The binder covers a mostly helical surface of the archaeal hydrogenase maturation factor HypA. The site joins the hydrophobic N-terminus of the target to a helix that displays a phenylalanine among smaller nonpolar residues, glutamines and glutamates. The binder is a nanobody, and each edit is made to the best design so far, called the incumbent. All structures and binding outcomes here are computational predictions, and none comes from an assay.

Target sequence: MIHELQIASNLMQAVLEAAAGYDGVKKVEEVHLSIGRLTFVGEEQLRFCWQAVTEERELLKGSKLVISEEEVKVKCTSCGYQGDLEVKEDPLYHYMLPAFACPGCGSKVEIESGMGIMVRNVKLMVEDPEDDGDG

Starting nanobody: QVQLVESGGGLVQAGGSLRLSCAASGFTSSILIMYWYRQAPGKEREWVAAIALSSGSTEYADSVKGRFTISRDNAKNTVYLQMNSLKPEDTAVYYCYVYDGGDYWGQGTQVTVSA

Backbone model:
Amino acid sequence: MIHELQIASNLMQAVLEAAAGYDGVKKVEEVHLSIGRLTFVGEEQLRFCWQAVTEERELLKGSKLVISEEEVKVKCTSCGYQGDLEVKEDPLYHYMLPAFACPGCGSKVEIESGMGIMVRNVKLMVEDPEDDGDG
Amino acid sequence: QVQLVESGGGLVQAGGSLRLSCAASGFTSSILIMYWYRQAPGKEREWVAAIALSSGSTEYADSVKGRFTISRDNAKNTVYLQMNSLKPEDTAVYYCYVYDGGDYWGQGTQVTVSA
């Protein structure tokens, strides 16, 4: 919850910076975002926070988060395994920092992905010069 | 700098109602969202409800949907939590929270629901 507001605020700044690189941008329509499974970010909570932080910014007001989930990828330095690792959620624990075991050899693995949040792309509405000529 | 003052906690019988208040002051920027959290004995603090102060949009934890209502008075920078149909499992210290360049918590108000 607190985490989602901080994420939404940082995301807003990143989107504003990205949009500033284009002329004639009327609105941001969509923000395409990947969220790692190990962040345990609540999607509905993030959407609520996004709406709140963008509400008074005309460029961003009404924009939608399009969210995809990034799977956990691990690397084992003991046997050379690289790949996915299935993560079970336990409702008794609000965050997970489990010691992941390599499915090939049982040694500890290093996490390569699944802990990040990344903007994949941003859909913009730009002013069409032909439409602007019509008014 | 940010100050949050909760009030309205107390002892109430199951099935009863209680209204909490959280007054906020001392901001360096506009608050966007005010939150209610609660912490029962031996448990971690959990989110209860949130309200976006500009739009009035609300969200609730599943455990309180239909029983609790968050509302606001922007002129007073105050939010309220109307708690109806209270259950013993609602017993907790209730905290308000805002983010304004940092995390700000109130001191909390005790709510106790007897069977």

In the starting model, binder residues Tyr35, Tyr37, Trp47, Tyr97, Tyr99 and Trp105 gather around Met1, Ile2 and Leu5 of the target. The binder's Ile33, Ala50, Ala52 and Glu59 meet target Phe48, while its Ser54 hydrogen bonds to target Glu56.

According to the structural model, phenylalanine in place of the binder's Tyr35 increases binding to the target. This CDR1 residue rests against target Met1 and Leu5 with or without its hydroxyl. Both partners are nonpolar and suit a phenyl ring, but the unchanged contacts do not explain the gain. The design becomes the incumbent.

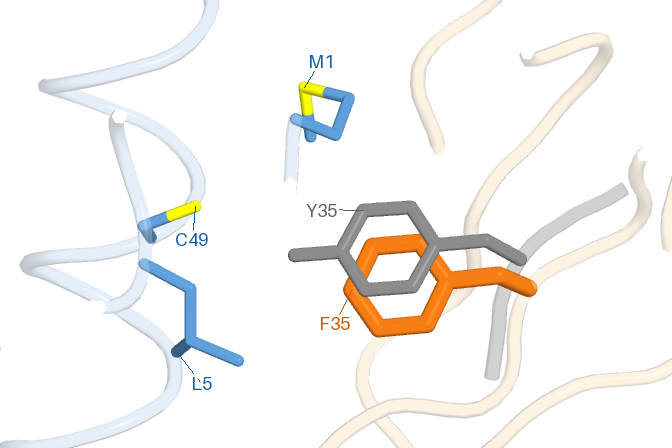
Phenylalanine (orange) in place of binder Tyr35 (gray), with target Met1, Leu5 and Cys49 in blue. The close-ups each come from a single predicted structure, whose polar contacts are dashed; the text counts only contacts that most of the models share.

The change to lysine in place of Tyr97, in CDR3, is predicted to hurt binding severely. The tyrosine lies against target Ile2, whereas the lysine design cannot be placed reliably on the target. A charged group is probably a poor partner for that aliphatic side chain, and Tyr97 stays.

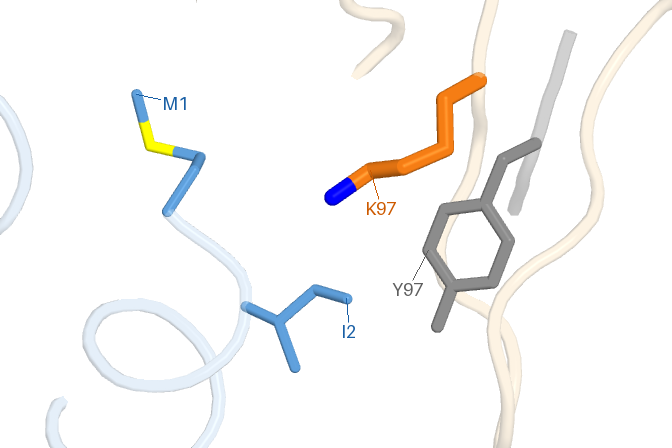
Lysine in place of binder Tyr97, with target Met1 and Ile2.

Modelled affinity with lysine in place of Ser57, in CDR2, is maintained at about the incumbent's level. The serine touches target Phe48, while the lysine lies along target Gln51 and hydrogen bonds to it. The exchange of partners appears to be an even trade, and the edit is not carried forward.

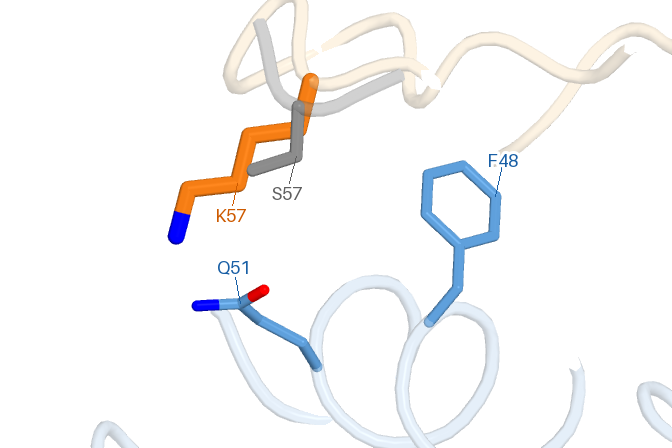
Lysine in place of binder Ser57, with target Phe48 and Gln51.

In the model, isoleucine in place of the binder's Ala52 increases binding. The alanine reaches only target Phe48, but the larger, branched side chain also meets Gln51 and Ala52 of the target. Nearby, binder Ser57 leaves target Phe48 for a hydrogen bond to Gln51, binder Glu59 gains contact with target Met1, and binder Ser54 loses its hydrogen bond to target Glu56. Fuller nonpolar coverage of the helix by CDR2 is the likely benefit. Ile52 joins Phe35 in the incumbent.

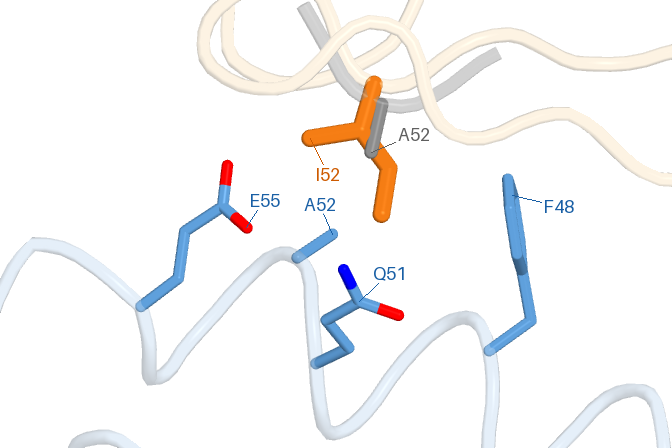
Isoleucine in place of binder Ala52, with target Phe48, Gln51, Ala52 and Glu55.

Restoring tyrosine in place of the binder's Phe35 is computed to be roughly neutral for binding. The ring keeps target Met1 but gives up target Leu5, which binder Tyr99 takes over, and binder Glu59 parts from Met1. The earlier advantage of phenylalanine thus does not reappear with Ile52 present, suggesting that it depends on context. The incumbent retains Phe35.

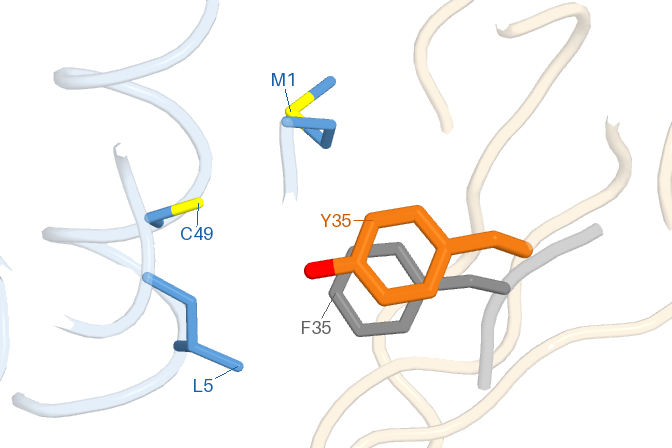
Tyrosine in place of binder Phe35, with target Met1, Leu5 and Cys49.

Predicted affinity with leucine in place of Glu59, in CDR2, increases relative to the incumbent. The glutamate touches target Met1 and Phe48 but holds its negative charge near target Glu44. Leucine keeps those contacts and also settles against target Glu44 and Gln45, although a backbone hydrogen bond between binder Ser55 and target Glu55 is lost. Relief of charge repulsion and better nonpolar packing may both contribute. Leu59 is carried forward.

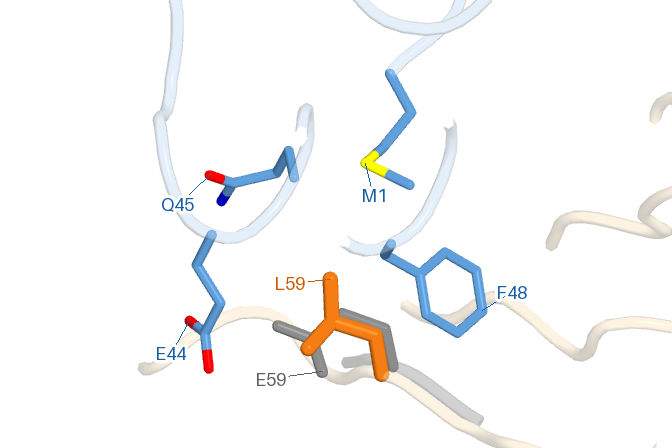
Leucine in place of binder Glu59, with target Met1, Glu44, Gln45 and Phe48.

According to the model, serine in place of the binder's Thr58 leaves binding essentially unaffected. Either residue only grazes target Phe48, so the threonine methyl group seems to do little at the interface. The incumbent stands.

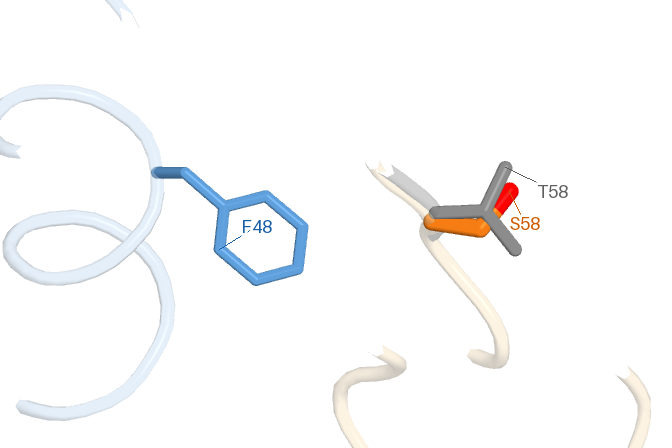
Serine in place of binder Thr58, with target Phe48.

Putting phenylalanine in place of the binder's Leu59 is expected to hurt binding greatly. Leucine fits among target Met1, Glu44, Gln45 and Phe48, but the phenylalanine design yields no dependable bound structure. Since both residues are hydrophobic, the larger, rigid ring may simply not fit this space. Leu59 is retained.

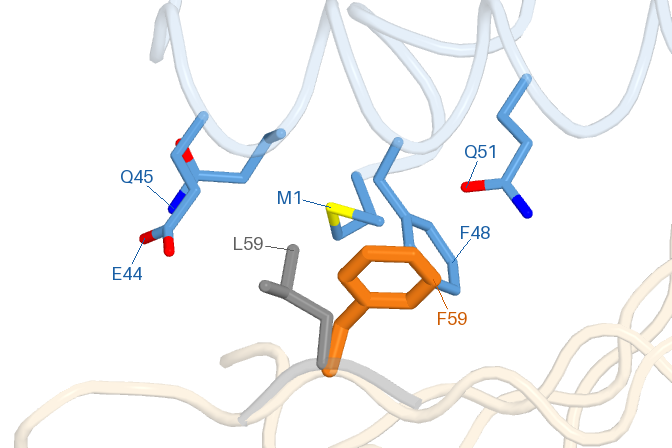
Phenylalanine in place of binder Leu59, laid onto the earlier design's pose, with target Met1, Glu44, Gln45, Phe48 and Gln51.

Computed affinity with arginine in place of Ser54, in CDR2, stays close to that of the incumbent. The serine hydrogen bonds to target Glu55, while the arginine lies against Glu55 and Glu56 and forms a salt bridge with the latter. The cost of desolvating and ordering a long charged side chain may cancel that attraction. The edit is not kept.

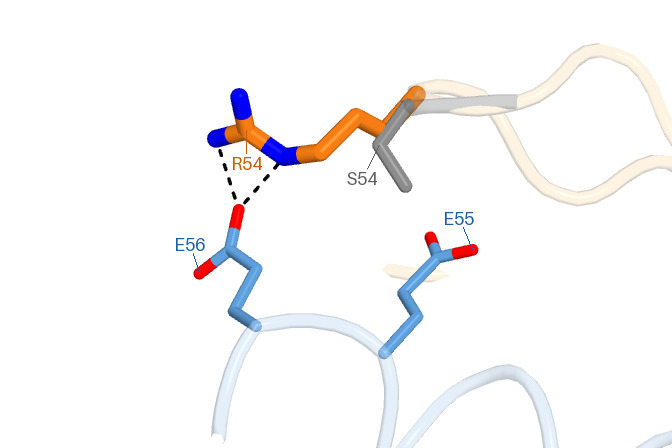
Arginine in place of binder Ser54, with target Glu55 and Glu56.

The model indicates that lysine in place of the binder's Ile52 decreases binding. Lysine still touches Phe48 and Ala52 of the target, and it hydrogen bonds to target Gln51 where isoleucine makes a packing contact. However, binder Ser55 and Ser57 lose their hydrogen bonds to target Glu55 and Gln51, respectively. A branched, uncharged side chain seems to suit both this patch and the neighboring serines better, and Ile52 remains.

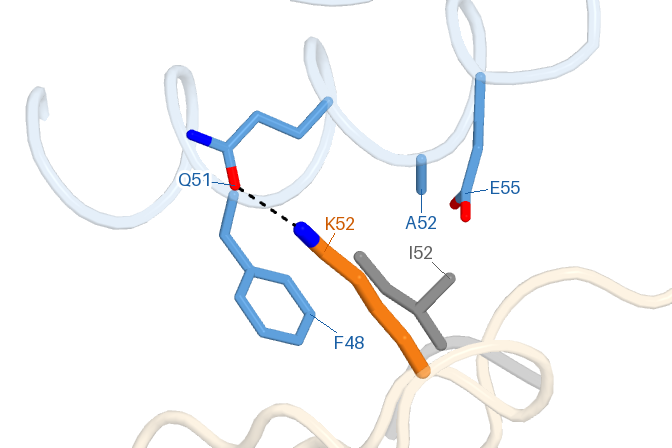
Lysine in place of binder Ile52, with target Phe48, Gln51, Ala52 and Glu55.

Lysine in place of the binder's Ser57, now alongside Ile52 and Leu59, is predicted to be neutral for binding. In this incumbent the serine already hydrogen bonds to target Gln51. Lysine preserves that bond and adds packing against the same residue, apparently to little effect, so the serine stays.

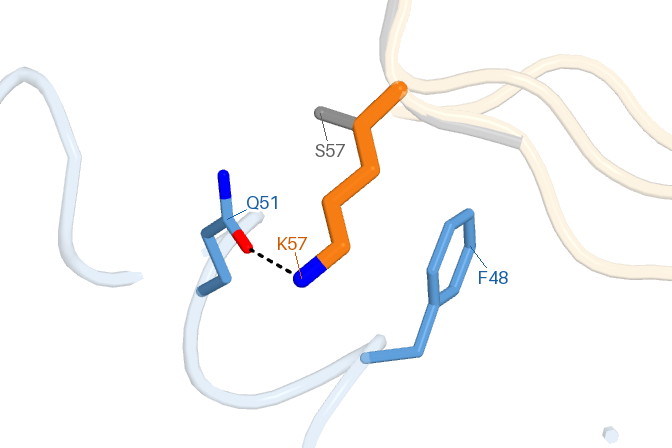
Lysine in place of binder Ser57, shown with Phe48 and Gln51 of the target.

Expected affinity with leucine in place of the binder's Tyr97 is about the same as the incumbent's. Both side chains rest on target Ile2. Taken with the lysine design at this position, the result suggests that nonpolar contact matters here and that an aromatic ring is optional. The incumbent keeps its tyrosine.

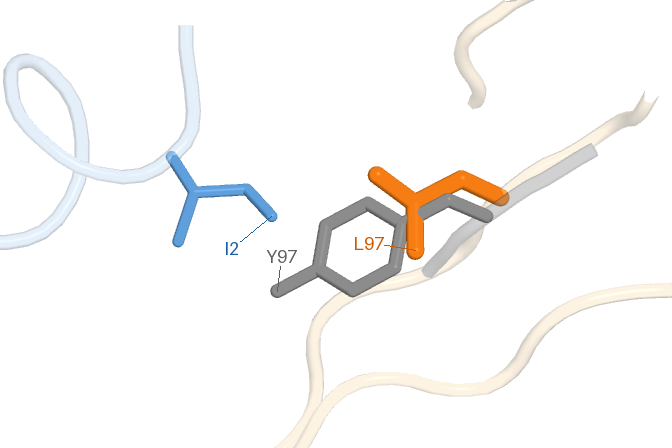
Leucine in place of binder Tyr97, with target Ile2.

In the structural model, arginine in place of Gly102, in CDR3, leaves binding about where it is. Neither residue makes a lasting contact with the target, which probably explains why the added bulk and charge are tolerated. The edit is set aside.

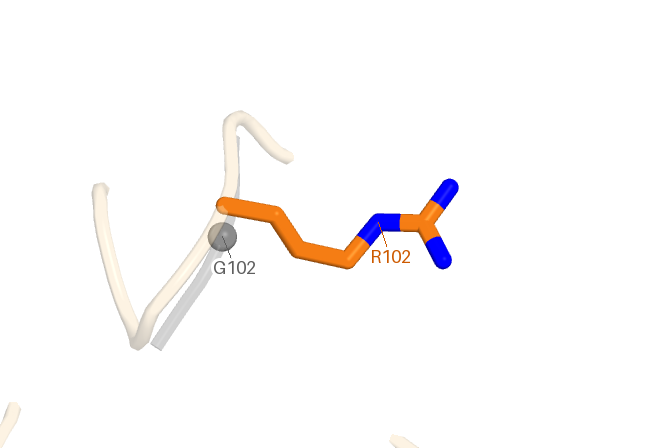
Arginine in place of binder Gly102, with no target residue close enough to be drawn.

The change to glycine in place of the binder's Ser54 is modelled as neutral for binding. The hydrogen bond to target Glu55 disappears, leaving only a glancing contact. With serine, arginine and glycine faring alike, this position appears to contribute little, and the incumbent is unchanged.

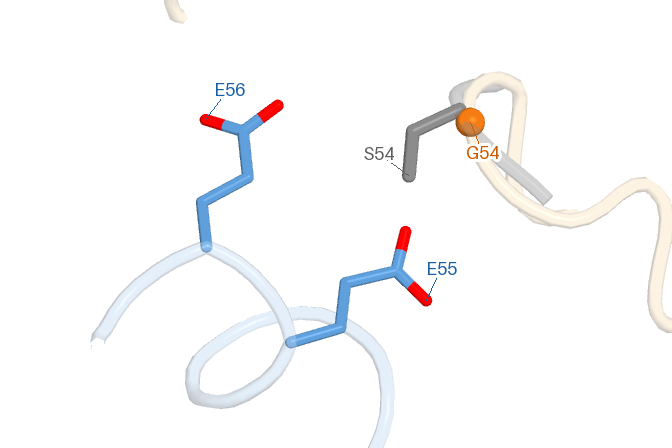
Glycine in place of binder Ser54, with target Glu55 and Glu56.

Predicted affinity with tyrosine in place of Ala50, in CDR2, falls far below that of the incumbent. The alanine methyl group sits directly against target Phe48, and the model finds no trustworthy arrangement of the complex with tyrosine there. A bulky ring plausibly crowds the middle of the interface. Ala50 is kept.

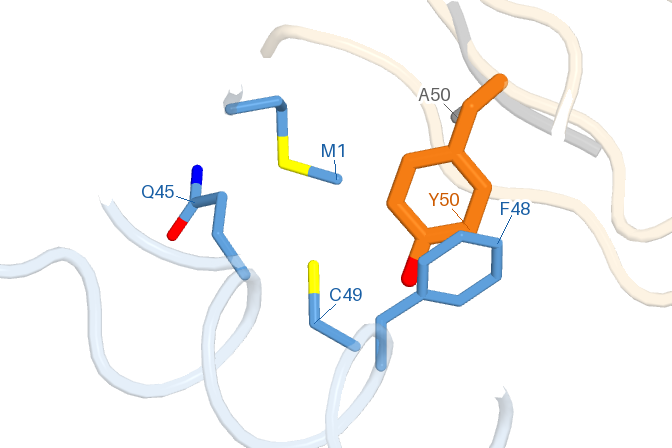
Tyrosine in place of binder Ala50, laid onto the earlier design's pose, with target Met1, Gln45, Phe48 and Cys49.

According to the model, leucine in place of the binder's Thr58 leaves binding largely unaffected. Like threonine, it only brushes target Phe48. Elsewhere, binder Ser54 gains contact with target Glu56 and binder Ser55 gains a backbone hydrogen bond with target Glu55, while binder Asp62 approaches the like charge of target Glu44. These shifts may be minor or may offset one another, and Thr58 stays.

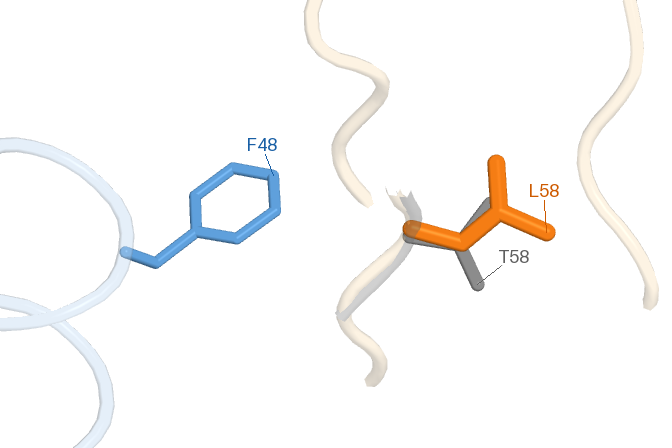
Leucine in place of binder Thr58, with target Phe48.

Leucine in place of the binder's Phe35 is computed to be about neutral for binding. It keeps target Met1 but loses target Leu5, which binder Ile33 picks up. Binder Leu32, Ile33 and Leu59 lose contact with target Val53, Cys49 and Met1, respectively, while binder Ser55 gains a backbone hydrogen bond with target Glu55. The interface seems able to readjust around the smaller side chain, but the edit is not adopted.

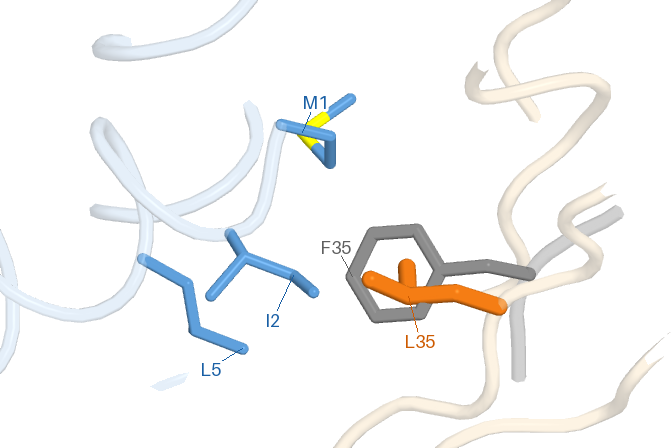
Leucine in place of binder Phe35, with target Met1, Ile2 and Leu5.

The best design overall carries phenylalanine in place of Tyr35, isoleucine in place of Ala52 and leucine in place of Glu59. Its predicted binding is far better than that of the starting nanobody, and its interface is modelled with moderate confidence.

Final nanobody: QVQLVESGGGLVQAGGSLRLSCAASGFTSSILIMFWYRQAPGKEREWVAAIILSSGSTLYADSVKGRFTISRDNAKNTVYLQMNSLKPEDTAVYYCYVYDGGDYWGQGTQVTVSA

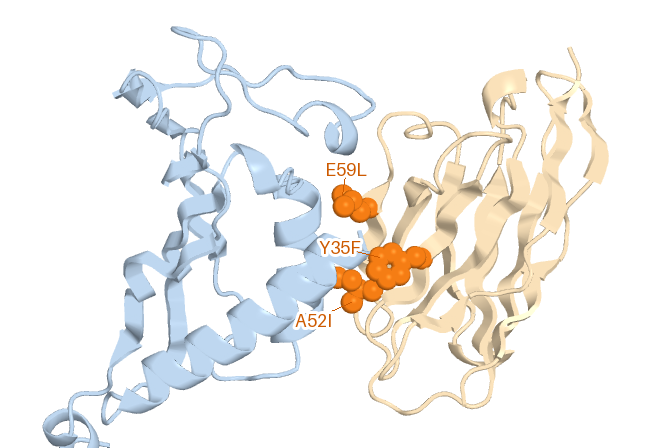
The whole final complex, with the target in pale blue, the binder in pale orange and the side chains that differ from the start as orange spheres.

The predictions favor a binder that covers both the N-terminus of HypA and the helix around its Phe48 with well-fitted nonpolar side chains. At the N-terminus, binder Phe35 and Trp47 cover target Met1, binder Tyr37, Tyr97 and Trp105 surround target Ile2, and Tyr37 hydrogen bonds to the target backbone. Binder position 35 accepts phenylalanine, tyrosine or leucine once Ile52 is present, and position 97 accepts tyrosine or leucine. Along the helix, beside the unedited binder residues Leu32 and Ile33, the favored pattern is a small residue at binder position 50, a branched hydrophobic one at 52 and a medium-sized aliphatic one at 59.

The predictions disfavor lysine at binder positions 52 and 97, aromatic bulk at 50 and 59, and an acidic residue at 59 next to target Glu44. They are indifferent to the edits tried at binder positions 54, 57, 58 and 102, even one that adds a salt bridge, so they favor refining the hydrophobic fit around target Phe48 over adding polar contacts at the rim.